Designing a nanobody against the copper chaperone CopZ

This site on CopZ, a copper chaperone from Bacteroidota, mixes greasy side chains with charged and polar ones across helices and strands. A binder has to cover the nonpolar surface without burying polar groups that then lack a partner. Every structure and binding effect described here is computed, and none is measured.

The target sequence, which may be one domain of the protein, is: MKTIIEIQNLKCGGCEKTITDNLSKIAGVSDVVVDHETSTVNLEYVSEDSLRKVIEKLSKLGYPVTGEKNDIGKKATSYVSCMIGKITS

The starting nanobody is: QVQLQESGGGLVQAGGSLRLSCATSTHLSSLEAVAWFRQAPGKEREFVAVLYIGSGSTDYANSVKNRFTISRDNAKNTVYLQMNSLKPEDTAVYYCAAFQLVERLGVRLLQLNWGQGTQVTVSS

Predicted complex (target, then binder):
Amino acid sequence: MKTIIEIQNLKCGGCEKTITDNLSKIAGVSDVVVDHETSTVNLEYVSEDSLRKVIEKLSKLGYPVTGEKNDIGKKATSYVSCMIGKITS
Amino acid sequence: QVQLQESGGGLVQAGGSLRLSCATSTHLSSLEAVAWFRQAPGKEREFVAVLYIGSGSTDYANSVKNRFTISRDNAKNTVYLQMNSLKPEDTAVYYCAAFQLVERLGVRLLQLNWGQGTQVTVSS
Repeated sequence: MKTIIEIQNLKCGGCEKTITDNLSKIAGVSDVVVDHETSTVNLEYVSEDSLRKVIEKLSKLGYPVTGEKNDIGKKATSYVSCMIGKITS
Repeated sequence: QVQLQESGGGLVQAGGSLRLSCATSTHLSSLEAVAWFRQAPGKEREFVAVLYIGSGSTDYANSVKNRFTISRDNAKNTVYLQMNSLKPEDTAVYYCAAFQLVERLGVRLLQLNWGQGTQVTVSS
């Protein structure tokens, strides 16, 4: 299933390859795309275990998922528009 | 996970009309958006139209503006794509997609779910 995850500490595009390379190695994770403008990771995962490994890996890389104060709901329209754009590119 | 089922595809002559349906397994109010995409043989999947559920706003690809209309029926949990003035270039498999905020492992995520697709063939 295709998902957007909001992450912390993403300041520029230089970190995108590190995140992409590390997350793509996780079994059941594919199509990883990082968007530094929105501080988000787009990916496809097959199981809750794969998602758990993504969250753990992002934390170890220094880009932890935005947890309790996640405001993805406030930005949902913007993130939908972004995800549509990435699908069609 | 929301389940999506498209229907209404078929063969139609150029200039004709079809209405596609996307039945969802949940109330539309639980979704952020429903969109239509299409994929012709040998091409990438492309955006067609989107309906943002909360605001009611819509947007369309330039190639289908003024010919296609996205709409909904909340009572039936269904989103429609009315396709008028069809052209051979509109021939494709049409997919609906739902965007839903879900909570997993204590984190809120925006998830995309796809339907299986319905074939639309426009003959000249």

Residues are numbered sequentially along each chain, with no antibody numbering scheme. All mutations are in the binder, and each design is compared with the parent sequence, meaning the best one so far.

1. Does Y52F improve complementarity with the target? No, predicted binding is about the same. In CDR2, phenylalanine lies against the target's helical T77 and V80 just as tyrosine does, which suggests that the hydroxyl adds little. The starting sequence remains the parent.

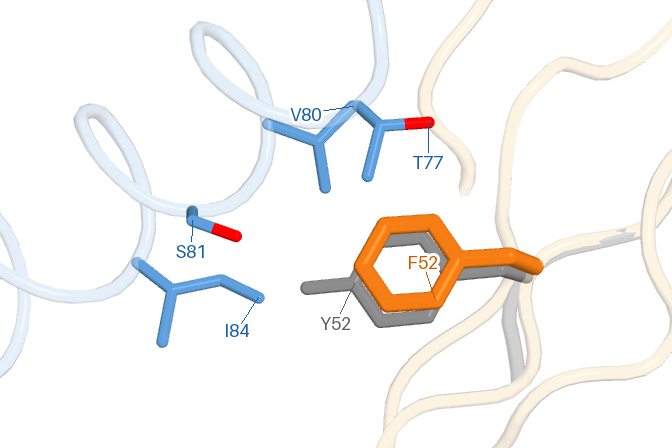
Y52F beside target T77, V80, S81 and I84, with the old side chain gray, the new one orange and target residues blue. These views use one predicted model apiece and draw its polar contacts as dashes; the text goes by what most predictions agree on, which may be fewer bonds.

2. Is A33P/L101E affinity-enhancing, affinity-reducing or neutral? Affinity-reducing, by prediction, and it is dropped. In the parent, A33 in CDR1 touches target V80 and L101 in CDR3 touches target I72. The variant has no reliable modelled placement, so its contacts are unknown. Proline may strain the backbone, or glutamate may be a poor neighbour for isoleucine.

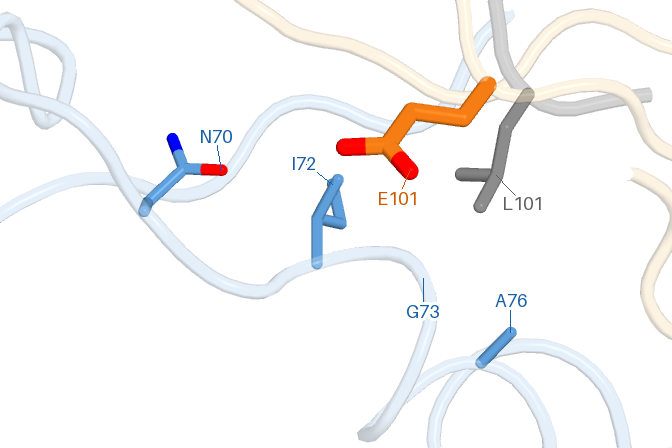
L101E with target N70, I72, G73 and A76.

3. If the budget covers only variants that improve binding, does R108Y/Q111F qualify? It doesn't; predicted binding goes down. In CDR3, R108 hydrogen-bonds to target N70 through a backbone contact, whereas tyrosine rests against target K69 and I72. F111 keeps glutamine's contact with target M1 and T3 but cannot hydrogen-bond to target Y45. Either lost bond could matter.

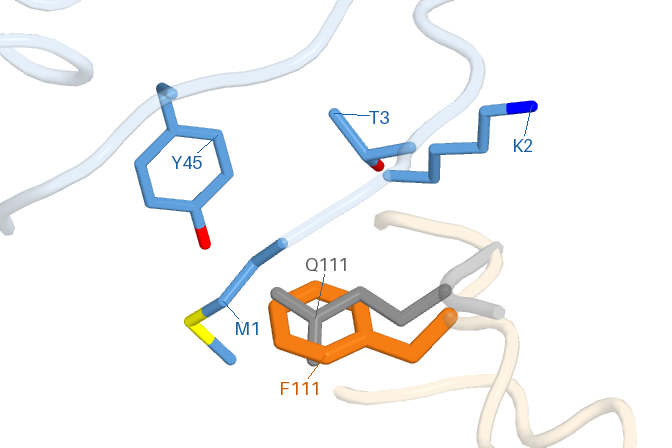
Q111F with target M1, K2, T3 and Y45.

4. Does Q111F alone represent an improvement in binding? No, it is a predicted regression and is set aside. The ring again leans on target Y45 where the amide made a hydrogen bond, and a new salt bridge from binder R104 to target E48 does not compensate. Position 111 seems to need its polar partnership more than extra nonpolar surface.

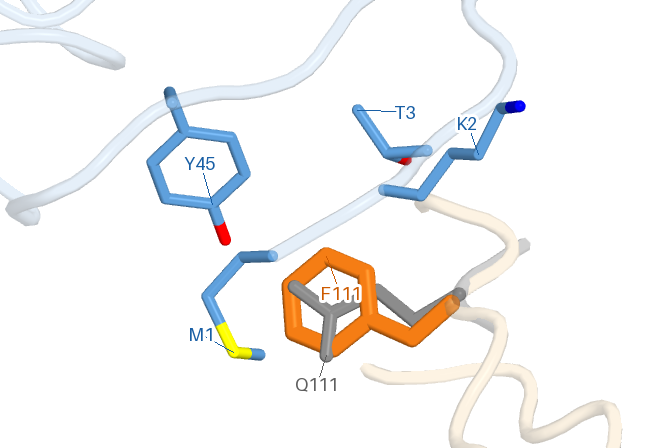
Q111F on its own, near target M1, K2, T3 and Y45.

5. Does L105V/L112Y make a better fit to the target? Yes, predicted binding improves, and this becomes the parent sequence. In CDR3, the shorter V105 keeps target E48, L51 and I55 but loses target R52. Y112 retains leucine's backbone pairing with target K2 and its contacts with target K2, M83 and I87. Nearby, binder Q111 gains a hydrogen bond to target T3, and binder W114 reaches target K2. A snugger fit along the strand may help, but neither mutation can be credited alone.

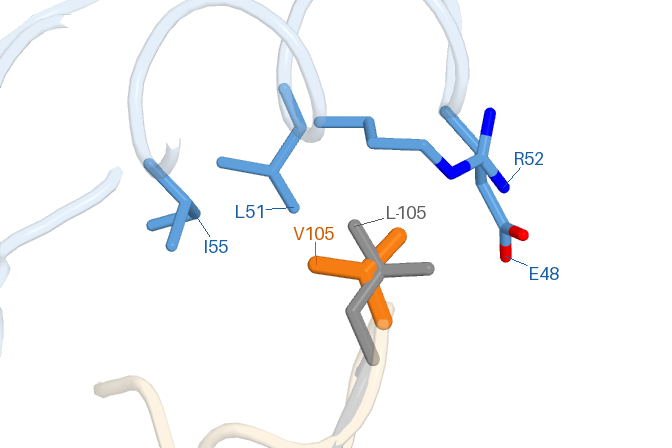
L105V among target E48, L51, R52 and I55.

6. Does R104N/R108S enhance affinity, reduce it or leave it alone? It sharply reduces predicted affinity and is discarded. The parent's R104 lies against target L51, and its R108 makes the backbone hydrogen bond with target N70. The variant cannot be placed with confidence. Shortening both CDR3 arginines removes reach and charge together, and the cause remains open.

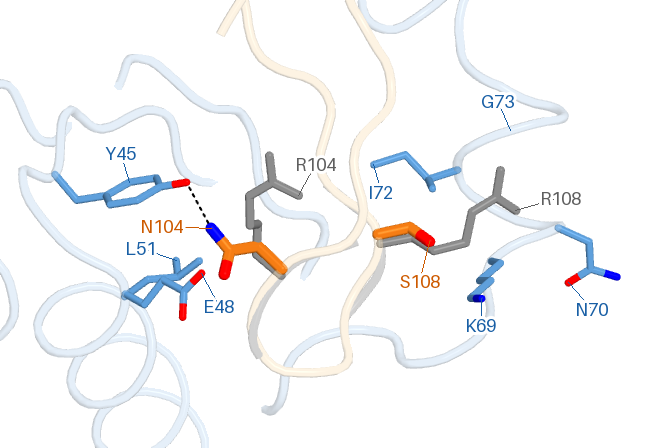
R104N and R108S with target Y45, E48, L51, K69, N70, I72 and G73.

7. Does Y52H/L110G earn a place in a budget reserved for better binders? It doesn't; predicted binding falls steeply. Histidine keeps tyrosine's contacts with target T77 and V80. Glycine in CDR3 preserves the backbone pairing with target I4 but gives up leucine's side-chain contacts with target I4, I72 and Y79. The emptied hydrophobic space is the likelier cause, though this pair cannot prove it.

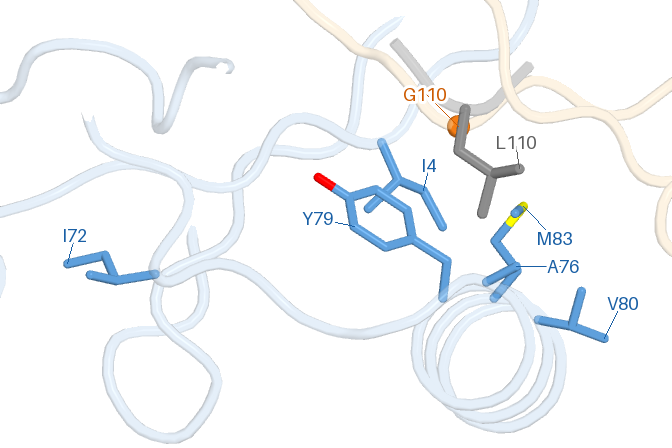
L110G with target I4, I72, A76, Y79, V80 and M83.

8. Is L109K/Y112R an improvement? No, it is a large predicted regression, and the parent stays. In CDR3, L109 sits against target T3, I5 and L51, while Y112 covers target K2, M83 and I87. No trustworthy complex emerges for the variant. Positive charges are plausibly unwelcome on these largely nonpolar patches, especially beside a target lysine.

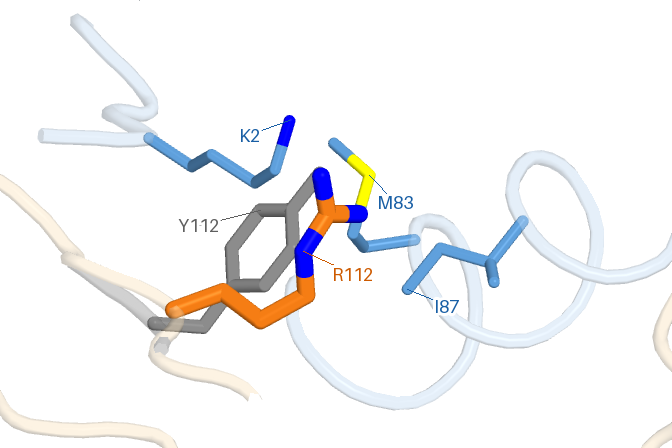
Y112R, with the variant laid onto the earlier design's pose, near target K2, M83 and I87.

9. Does E32Q improve complementarity at the interface? No, predicted binding worsens, so it is not kept. Both side chains touch target A76 from CDR1. Elsewhere, binder R108 loses its hydrogen bond to target N70 and binder L110 leaves target I72. The local contact does not explain the decline, though these more distant losses might.

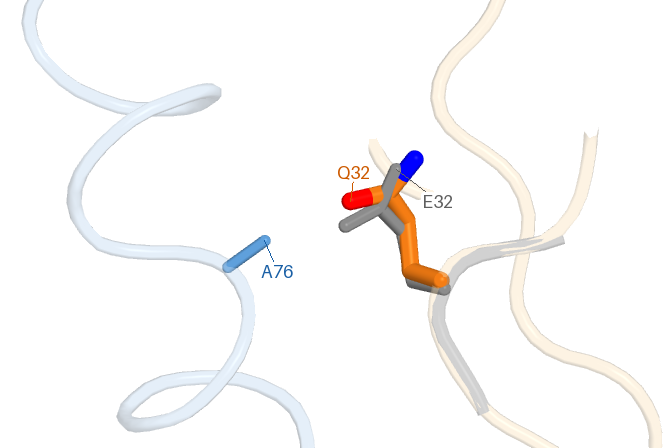
E32Q next to target A76.

10. How does Y52N rate: affinity-enhancing, affinity-reducing or neutral? Affinity-enhancing in the model, and it joins the parent sequence. The ring that lay over target T77 and V80 gives way to a small amide that hydrogen-bonds to T77. The binder shifts: framework F37 trades target I84 for V80 and M83, and framework E44 reaches target G85. The gain may come from the new bond, the new seating or both.

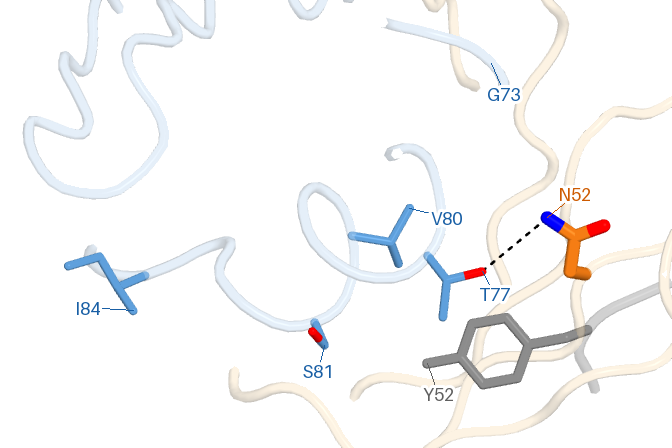
Y52N with target G73, T77, V80, S81 and I84.

11. With funds only for gains in binding, does D59E/L109R qualify? It doesn't; predicted binding drops a long way. In CDR2, D59 only grazes target T77 and S81, while the longer glutamate hydrogen-bonds to S81. R109 keeps leucine's contact with target L51, adds target T3 and I5, and hydrogen-bonds to target Y45. The binder moves, and its R104 loses target L51. Burying a charge may cost more than the new bonds return, consistent with the lysine at 109 in design 8, although both come with a second mutation.

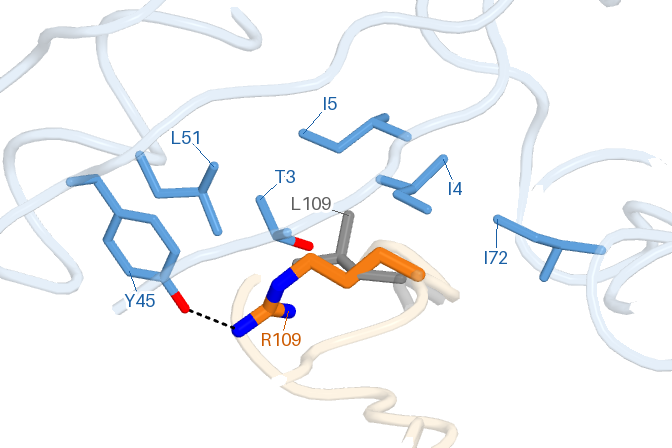
L109R with target T3, I4, I5, Y45, L51 and I72.

12. Does Y112V represent an improvement? No, the prediction is a regression, and tyrosine stays. In the current parent, Y112 spans target K2, T3, I4, N42 and M83 and hydrogen-bonds to N42. Valine keeps the backbone pairing with K2 but touches only K2 and I4, and binder Q111 loses its bond to target Y45. Valine suits strands in general, yet appears too short here.

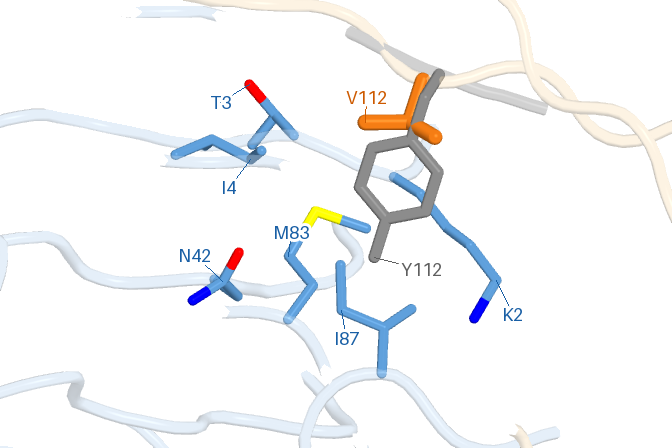
Y112V with target K2, T3, I4, N42, M83 and I87.

13. Does Y112I complement the target better? No, modelled binding worsens and the parent is unchanged. Isoleucine pairs with the backbone of target K2 and touches target K2, T3 and I4, but misses target N42 and M83. Binder Q111 again loses its bond to target Y45. A branched hydrocarbon apparently cannot replace tyrosine's reach and hydroxyl.

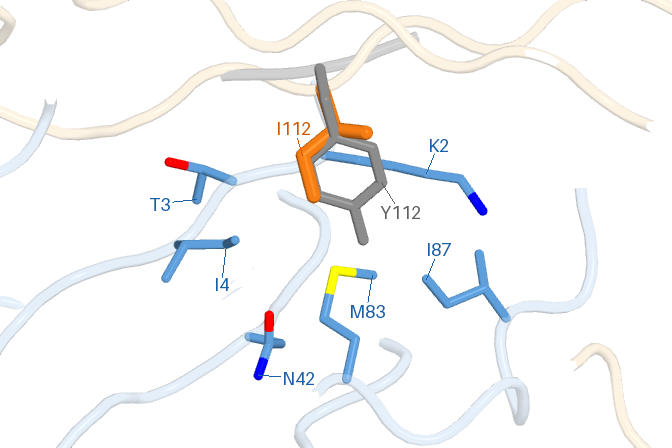
Y112I with target K2, T3, I4, N42, M83 and I87.

14. Does R104V/Y112L raise affinity, lower it or have no effect? It lowers predicted affinity greatly and is dropped. V104 keeps arginine's contact with target L51 and adds target E48, though it has no charge to offer that acid. L112 holds on only to target K2, and binder V105 loses target I55. The retreat at 112 echoes the valine and isoleucine variants, but the share due to R104V is unknown.

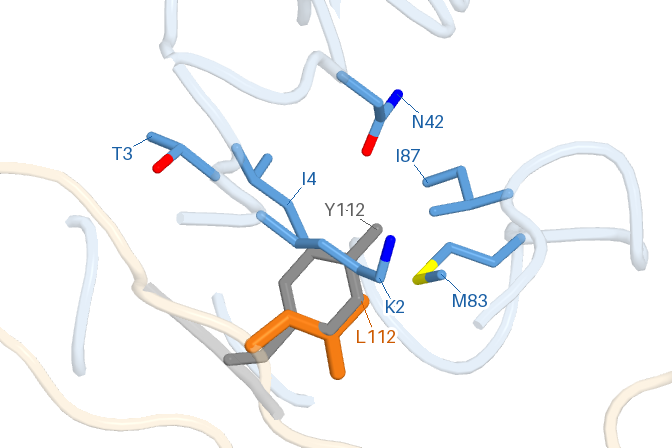
Y112L with target K2, T3, I4, N42, M83 and I87.

15. Would N52I/Y112I make a shortlist limited to improved binders? It wouldn't; predicted binding goes far down, and the model finds no dependable arrangement. Isoleucine side chains cannot make the parent's hydrogen bonds from N52 to target T77 or from Y112 to target N42. Since Y112I alone does less harm, N52I probably adds to the loss.

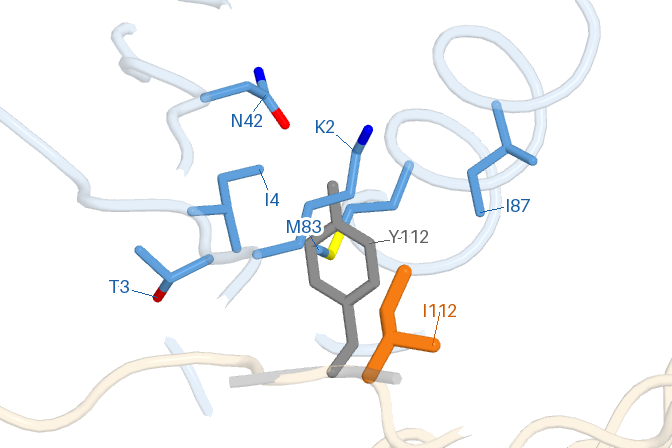
Y112I, from the double mutant, with target K2, T3, I4, N42, M83 and I87.

16. Is E32Q/R108I an improvement in binding? Yes, a predicted improvement, and it becomes the parent sequence. R108 by now only brushes target N70 and I72, whereas isoleucine settles against target K69 and I72. Q32 keeps glutamate's contact with target G73 and adds a hydrogen bond to its backbone. Binder N52 also bonds to that backbone, and binder S57 to target T77. E32Q alone is unfavorable in design 9, so either R108I drives the gain or glutamine benefits from its changed surroundings.

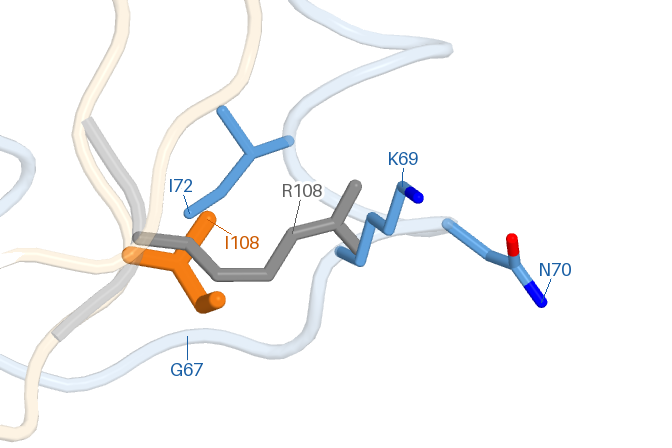
R108I with target G67, K69, N70 and I72.

17. Does L110G alone improve the fit? No, predicted binding becomes far worse, and leucine is retained. Glycine keeps the backbone pairing with target I4 but loses the side-chain contacts with target I4 and A76 and a backbone hydrogen bond with target T3. Binder Q32 also leaves target G73. As design 7 suggests, strand pairing seems insufficient without a side chain to fill the space and limit flexibility.

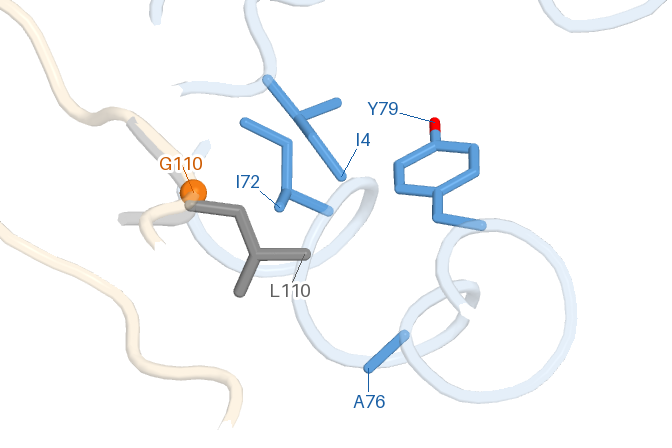
L110G with target I4, I72, A76 and Y79.

18. Is F99R/I108F affinity-enhancing, affinity-reducing or neutral? Strongly affinity-reducing, by prediction, so it is not adopted. In the parent's CDR3, F99 covers target V80 and M83, and I108 meets target K69 and I72. The variant's position on the target is too uncertain to interpret. Arginine may bring charge onto a greasy helix face, and the ring at 108 may fit poorly.

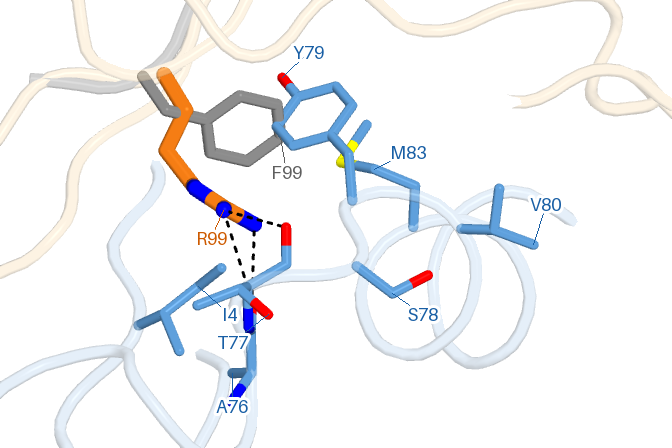
F99R with target I4, A76, T77, S78, Y79, V80 and M83.

19. On a budget for improvements only, does Y112S qualify? It doesn't; predicted binding plunges. Serine preserves the backbone pairing with target K2 but loses all of tyrosine's side-chain contacts, including the hydrogen bond to target N42. A hydroxyl seems useful here only on a side chain long enough to deliver it.

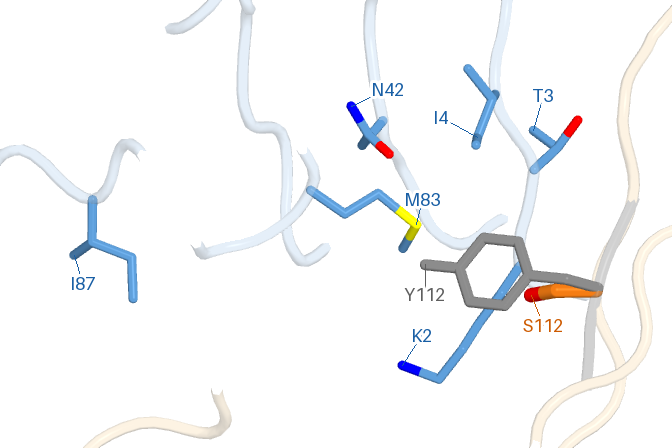
Y112S with target K2, T3, I4, N42, M83 and I87.

The best overall is design 16, which carries E32Q/Y52N/L105V/R108I/L112Y. It is predicted to bind far better than the starting nanobody, with a confidently modelled interface.

Its sequence is: QVQLQESGGGLVQAGGSLRLSCATSTHLSSLQAVAWFRQAPGKEREFVAVLNIGSGSTDYANSVKNRFTISRDNAKNTVYLQMNSLKPEDTAVYYCAAFQLVERVGVILLQYNWGQGTQVTVSS

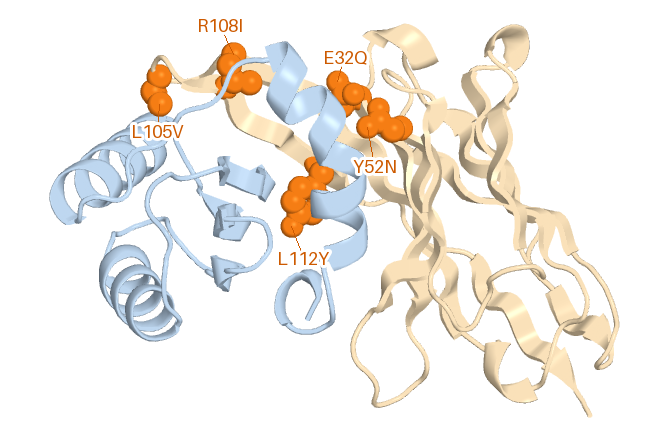
The whole final complex, with the target pale blue, the binder pale orange and side chains that differ from the start as orange spheres.

What does this target want from a binder? The predictions favor a CDR3 that pairs its backbone with target K2 and I4 and backs that pairing with well-matched side chains. The clearest preferences are leucine at 110 against target I4 and A76, glutamine at 111 bonding to target Y45, and tyrosine at 112 reaching target N42 and M83.

Around that strand, they favor nonpolar residues: binder F37 and F99 over target V80 and M83, V105 and L109 against target L51, and L101 and I108 against target K69 and I72. These rest on modelled contacts and paired mutations, so they are less certain. Near target G73 and T77, the predictions favor a small hydrogen-bonding asparagine at binder 52, with glutamine at 32 supported only alongside N52 and I108.

They argue against glycine at 110, an aromatic ring at 111, and small or aliphatic replacements for Y112. More tentatively, they argue against charges at 99, 101 and 109 and against replacing R104. Added contacts alone do not ensure better predicted binding, particularly when they bury a charge or displace a hydrogen bond.